# Mutating a minibinder against DinB

The target is the bacterial damage-inducible protein DinB.

Target sequence: MAAHQTQMQGFAKYNLEFNGRLFALVAGLTDNERKKDLGAFFGSIHGTLNHILLADRIWLGRFARAFPDMAALQTATLVYQFSSLRDELCPDFAELSAQRRVTDQVIVSWAAELTDEQLASTMRYSNSQGQSREHPTWVAVAHMFNHQTHHRGQITTLLHQLGYDAGVTDFVAYVS

Starting binder sequence: MDEEELRRVLDFLDAVENGRFSLYSLDEYKDKLREYHRLTAFTGDLELKRRIRDAAYAGGEYFGDDELVFQNW

In silico complex, binder last:
Amino acid sequence: MAAHQTQMQGFAKYNLEFNGRLFALVAGLTDNERKKDLGAFFGSIHGTLNHILLADRIWLGRFARAFPDMAALQTATLVYQFSSLRDELCPDFAELSAQRRVTDQVIVSWAAELTDEQLASTMRYSNSQGQSREHPTWVAVAHMFNHQTHHRGQITTLLHQLGYDAGVTDFVAYVS
Amino acid sequence: MDEEELRRVLDFLDAVENGRFSLYSLDEYKDKLREYHRLTAFTGDLELKRRIRDAAYAGGEYFGDDELVFQNW
Repeated sequence: MAAHQTQMQGFAKYNLEFNGRLFALVAGLTDNERKKDLGAFFGSIHGTLNHILLADRIWLGRFARAFPDMAALQTATLVYQFSSLRDELCPDFAELSAQRRVTDQVIVSWAAELTDEQLASTMRYSNSQGQSREHPTWVAVAHMFNHQTHHRGQITTLLHQLGYDAGVTDFVAYVS
Repeated sequence: MDEEELRRVLDFLDAVENGRFSLYSLDEYKDKLREYHRLTAFTGDLELKRRIRDAAYAGGEYFGDDELVFQNW
């Protein structure tokens, strides 16, 4: 079993399981608490969760274009293009939670399809201005998971500031 | 943040909010946005933080570079 495949599947599992726990905790907050500007870069817990989802779907769209035969991405709701960077995919928290869950299931299925050959390849895509970008595919995949973890760290801090315990965040507790 | 740093932050934000993006190359805009985010990150000034966030969005739209929004803030 190649280490890159195993690592990416581990990140996908961690993402799915931690988001499940995180969204269950956030569901227990009031809508006012979820949407209050607490000084994070994207303002609120809800705003930060929307940002992660948008970024994930943009990245999944890039992977789908780079590897058009990946079955998990052919049936998924993906964001390839948006009218504004300010677009909030899910103004309603219940919808945001449902869309996060759907997207996490897609990510797990997609990570199971990734091959060492794909991960070692060079991936190309266009940004919103049509400019070409290139990265090693494994770097692009790792970046999507790294970006998620970065912002989840912000959310757990915001939850602590509101008096809620986010629980165990350790990667090794979720993936052994 | 001292008075000079605050003045520079406010001047940048005023310029951006008045649509004066042509004052900056993309690289200059990225550097200023990072610096001014860093200067404001430890303040309790939610309005100033919101204006920095809005400048990231506005710059992303003007320069056509979504990385201004999606970098690890």

Nothing here has been assayed: all structures and effects on binding are a model's predictions.

## I52Y and E67M

How is binding predicted to shift, if at all, with I52Y and E67M in the binder?

Result: It shifts sharply downward from the reference, the best design so far, which here is the starting binder. I52 in helix 3 grazes target F41, while E67 in helix 4 forms a salt bridge with target R133. The candidate cannot be placed reliably on the target. Tyrosine adds bulk and methionine removes a charge, and either could be responsible.

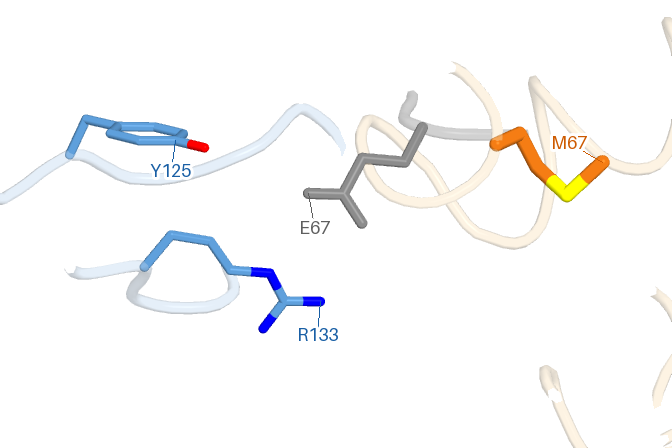
E67M near target Y125 and R133, with the old side chain gray, the new one orange and target residues blue. In every panel, a dashed line is a polar contact in that particular model; a bond that most other predictions lack is treated as absent in the text.

## R53Y

Briefly, what does R53Y do to predicted binding?

Result: It impairs it greatly. R53 in helix 3 hydrogen-bonds to the backbone of target F41 and lies against F41 and F42. With tyrosine, no dependable binding arrangement emerges. A rigid ring probably cannot reproduce arginine's combination of flexible reach and hydrogen-bonding tip.

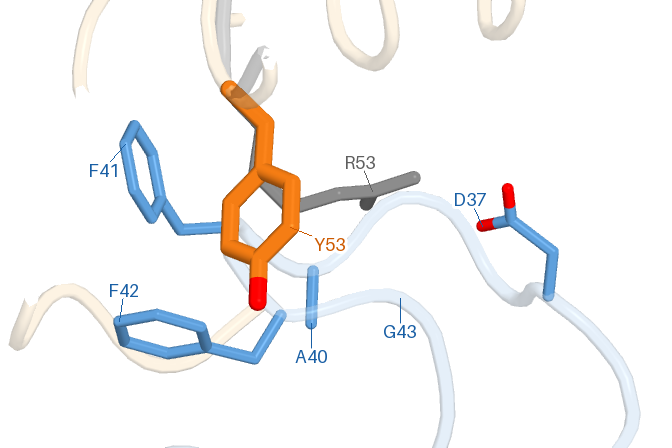
R53Y, overlaid on the reference's pose, near target A40, F41 and F42.

## K49L and Y57W

Can K49L with Y57W be regarded as beneficial for engaging the target?

Result: No, the pair is predicted to be highly detrimental. In helix 3, K49 rests against target G39, and Y57 against target F42, L85 and R86. The candidate's position is uncertain. Tryptophan may be too large for tyrosine's site, but the loss of lysine could matter too.

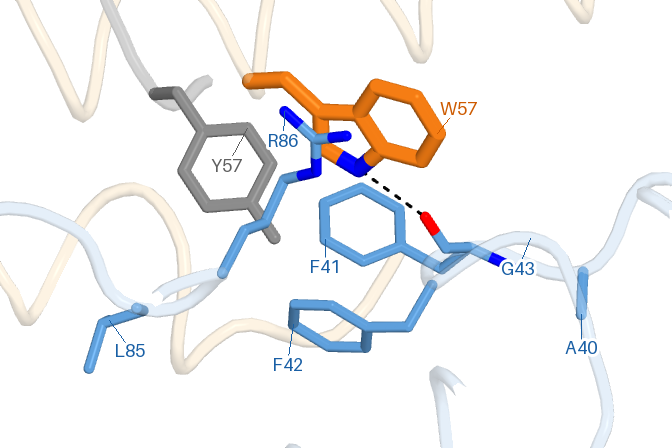
Y57W near target F42, L85 and R86.

## K30M and D54E

How would you characterise the effect of K30M with D54E?

Result: Favourable, as predicted binding improves. Position 30 in helix 2 has no lasting target contact with either residue. In helix 3, E54 keeps D54's salt bridge to target R86 but loses its backbone hydrogen bond to that residue. Binder E61 trades a hydrogen bond to target S84 for another salt bridge to R86, and binder F70 and N72 gain contacts with target H147.

The longer glutamate may let two acids share one arginine, although neither mutation is tested alone. Both enter the reference.

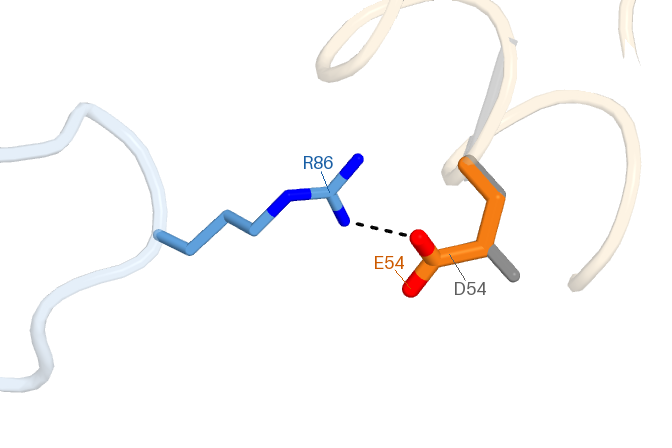
D54E beside target R86.

## E61D

Is the E61D candidate a stronger binder than the reference?

Result: No, it is predicted to be far weaker. E61 in helix 3 lies against target R86 and pairs with its charge; with D61, the complex is poorly defined. Aspartate keeps the charge but is one carbon shorter, so it may miss R86 without finding a substitute partner in this particular background.

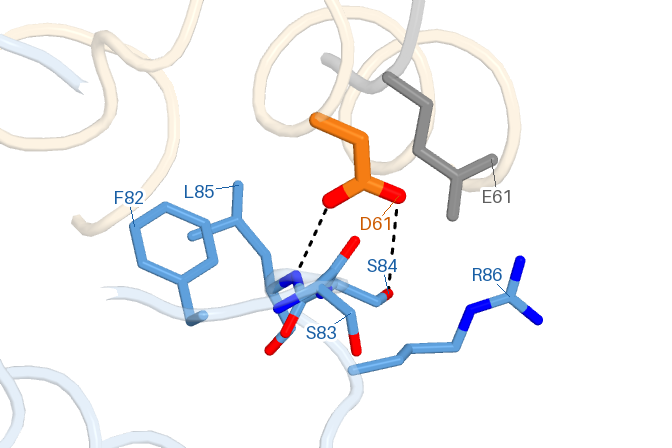
E61D near target S84, L85 and R86.

## R53I and F63L

Which is expected to bind more tightly, the R53I and F63L candidate or the reference?

Result: The reference, by a wide margin. Isoleucine cannot make R53's side-chain hydrogen bond to the backbone of target F41, and leucine shrinks F63, a helix 3 residue that only brushes target Q129. No trustworthy placement is found. This is consistent with a need for arginine at 53, but the two effects cannot be separated.

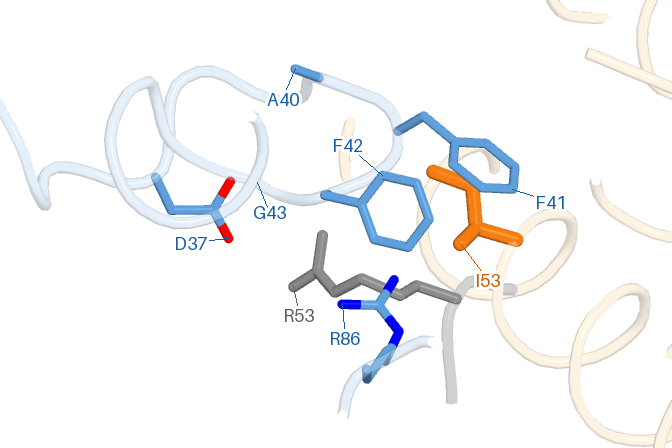
R53I near target F41, F42 and R86.

## E61K

Which way does predicted binding move with E61K?

Result: Steeply downward. E61's salt bridge to target R86 disappears, and K61 merely skims target S83. Binder V69 also loses target F42, while binder F70 and N72 lose their contacts with target H147. A positive charge near arginine plausibly pushes the binder out of position, although charge alone cannot explain the drop with E61D.

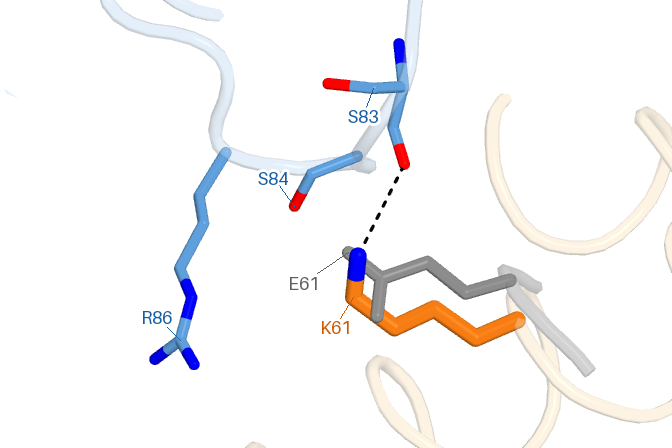
E61K near target S83, S84 and R86.

## R53D and E54P

In brief, what do R53D and E54P mean for predicted binding?

Result: They impair it severely. The reference uses these neighbours to hold target F41, F42 and R86, whereas the candidate has no convincing bound position. Aspartate lacks arginine's reach and hydrogen-bond donors. Proline cannot form a salt bridge and tends to disrupt helices. Either mutation might suffice.

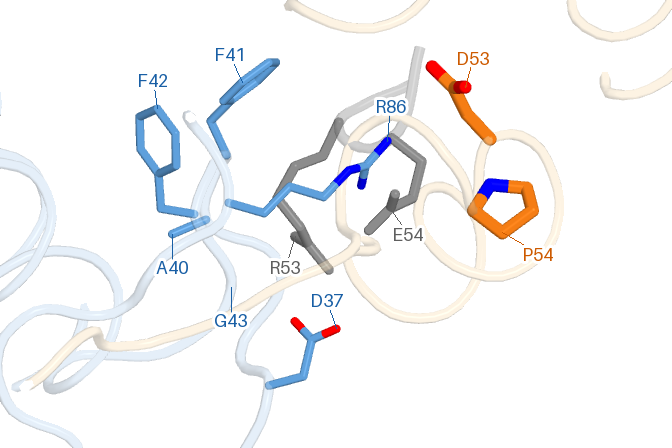
R53D and E54P, overlaid on the reference's pose, near target F41, F42 and R86.

## F63D

Does F63D benefit engagement of the target?

Result: No, it is modelled as strongly detrimental. F63 has only slight contact with target Q129, yet with aspartate the binder's placement becomes unreliable. The contacts do not explain this. Perhaps the aromatic ring supports the binder's own fold at the end of helix 3.

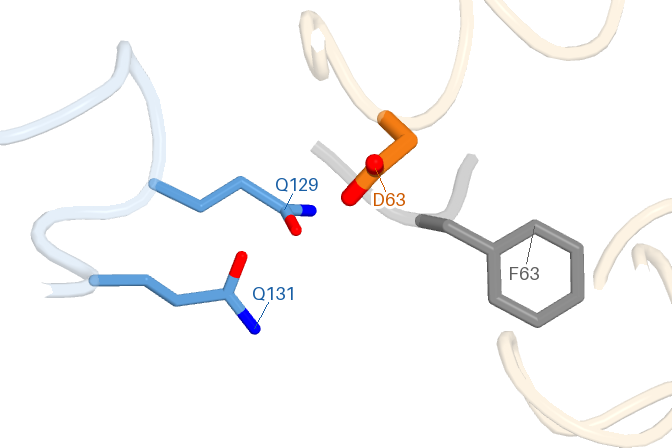
F63D near target Q129 and Q131.

## A56M and G64S

What is the effect of A56M with G64S?

Result: Very unfavourable, as predicted binding suffers heavily. A56 in helix 3 sits against target F41, and G64, in the following loop, makes a backbone hydrogen bond to target S128. The candidate settles into no clear pose. Methionine may crowd F41, or serine may resist a backbone shape that glycine adopts easily.

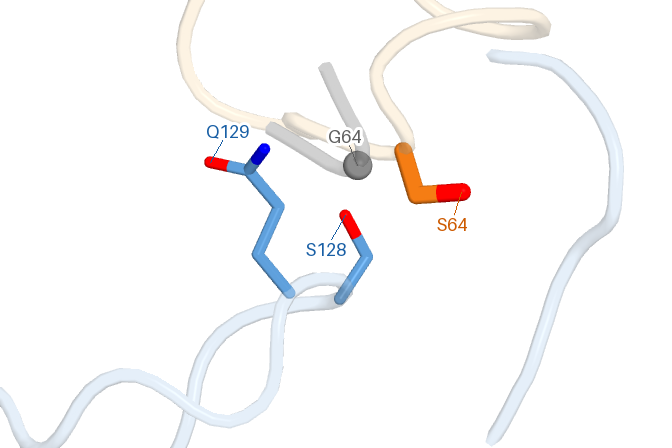
G64S near target S128 and Q129.

## F70L

Does F70L make a stronger binder than the reference?

Result: Yes, it is predicted to be stronger. F70 in helix 4 contacts target H51, L54, A55, I58 and F82. L70 retains only A55 and I58 among these, and keeps the backbone hydrogen bond to target H147. Elsewhere, binder L46 meets target D37, and binder D65 rests against target N127 and hydrogen-bonds to it.

A smaller hydrophobic side chain may let the binder seat more comfortably, even though it touches less itself. F70L joins the reference.

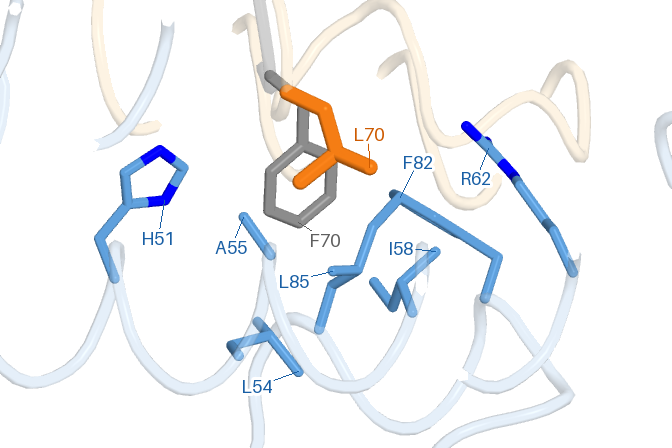
F70L among target H51, L54, A55, I58 and F82.

## E61D and Y62F

Between the E61D and Y62F candidate and the reference, which should bind more tightly?

Result: The candidate, according to the prediction. D61 gives up the salt bridge to target R86 but nestles against target S84, hydrogen-bonding to it and to the backbone of target L85. Y62 in helix 3 grazes target Q129, whereas F62 has no persistent contact. Binder L46, E67 and V69 lose contacts with target D37, R62 and F82, respectively.

The short acid seems suited to this nearby target loop. However, E61D alone fared badly before, so the difference may come from Y62F, the inherited F70L, or both. Both new mutations are carried forward.

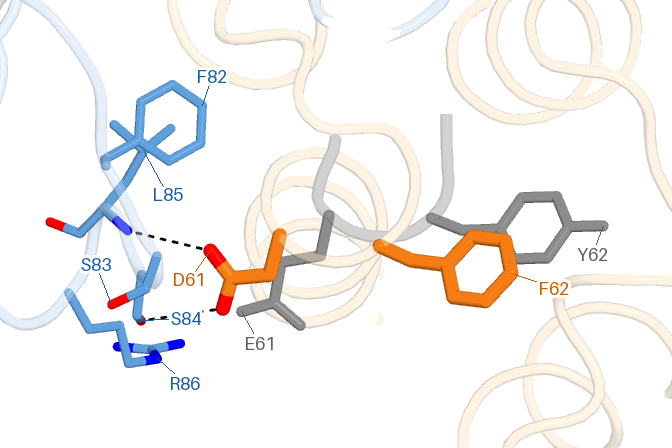
E61D and Y62F, with target S84, L85 and R86 drawn.

## E54N

How, if at all, does E54N shift predicted binding?

Result: It shifts far downward. E54 forms a salt bridge with target R86, while N54 makes only marginal contact there. Aspartate, which is about the size of asparagine, also formed that bridge, so the missing negative charge is the likely cause.

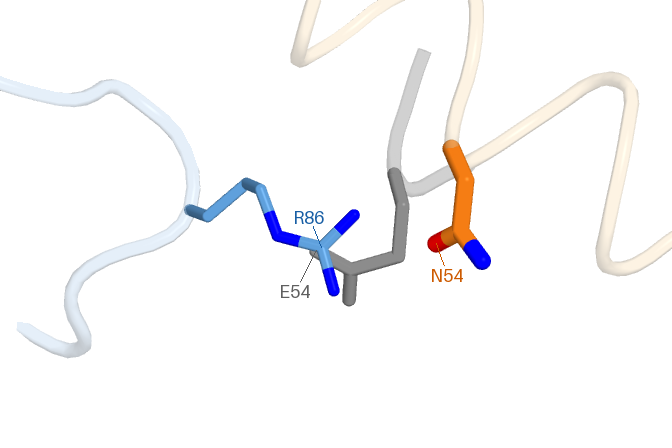
E54N beside target R86.

## H37Y and D66F

In short, how do H37Y and D66F affect predicted binding?

Result: They impair it badly. H37 in helix 2 leans on target F41. D66 in helix 4 lies against target I58 and F82 and forms a salt bridge with target R62. The candidate cannot be positioned with confidence. Phenylalanine might suit those hydrophobic neighbours but forfeits the bridge, and tyrosine may crowd F41; their contributions are unresolved.

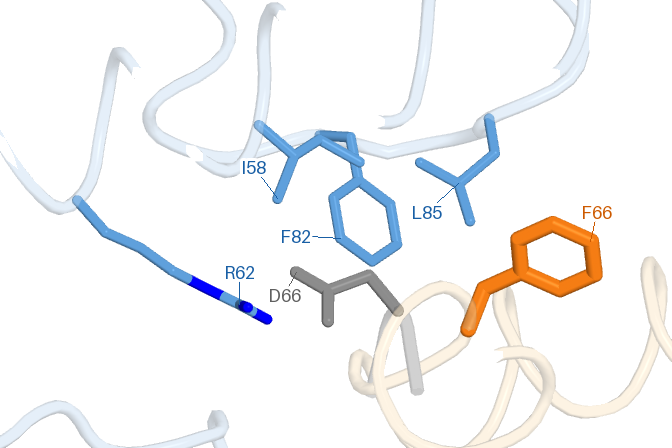
D66F, overlaid on the reference's pose, near target I58, R62 and F82.

## L26E and L46W

Can L26E with L46W be considered beneficial?

Result: No, the predicted effect is severely detrimental. L26 in helix 2 lightly touches target N127 and Q131, and L46 in helix 3 skirts target D37, L38 and G39. The candidate lacks a well-defined pose. Such faint contacts explain little, though added charge or bulk could disturb the binder's fold or fit.

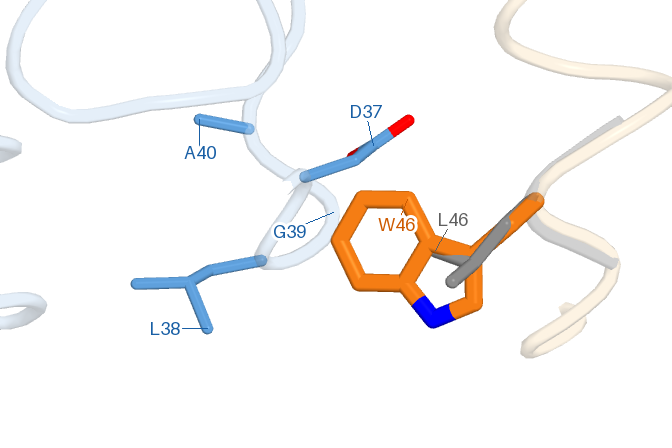
L46W, overlaid on the reference's pose, near target D37, L38 and G39.

## What DinB wants from a binder

The best design carries K30M, D54E, E61D, Y62F and F70L. It is predicted to bind far better than the starting binder, with a confidently modelled interface.

Final binder sequence: MDEEELRRVLDFLDAVENGRFSLYSLDEYMDKLREYHRLTAFTGDLELKRRIREAAYAGGDFFGDDELVLQNW

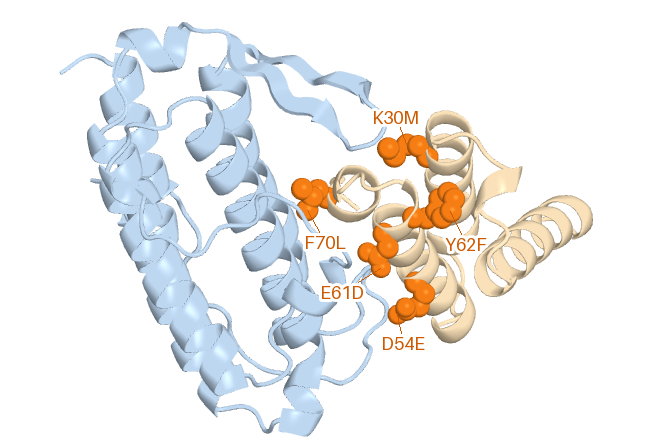
The final complex, with the target pale blue, the binder pale orange and side chains that differ from the start as orange spheres.

The predictions favor surrounding target F41 and F42 with binder H37, I52, R53, A56, Y57, V69 and W73. The clearest preference in this group is for arginine at 53, which also bonds to the target backbone. Binder position 54 needs an acid facing target R86. At 61, they favor aspartate bonding to target S84 and L85, but only as tested alongside F62 and L70.

At binder position 70, they favor leucine over phenylalanine against target A55 and I58. The best design also has acidic D65 and D66 paired with target R133 and R62, and backbone hydrogen bonds from G64 to target S128, L70 to target H147, and W73 to target H150 and Q154.

The predictions argue against tyrosine at binder position 53, asparagine at 54, lysine at 61 and aspartate at 63. Extra bulk at 37, 46, 52, 56, 57 or 66 also warrants caution, although each was tried only with a second mutation.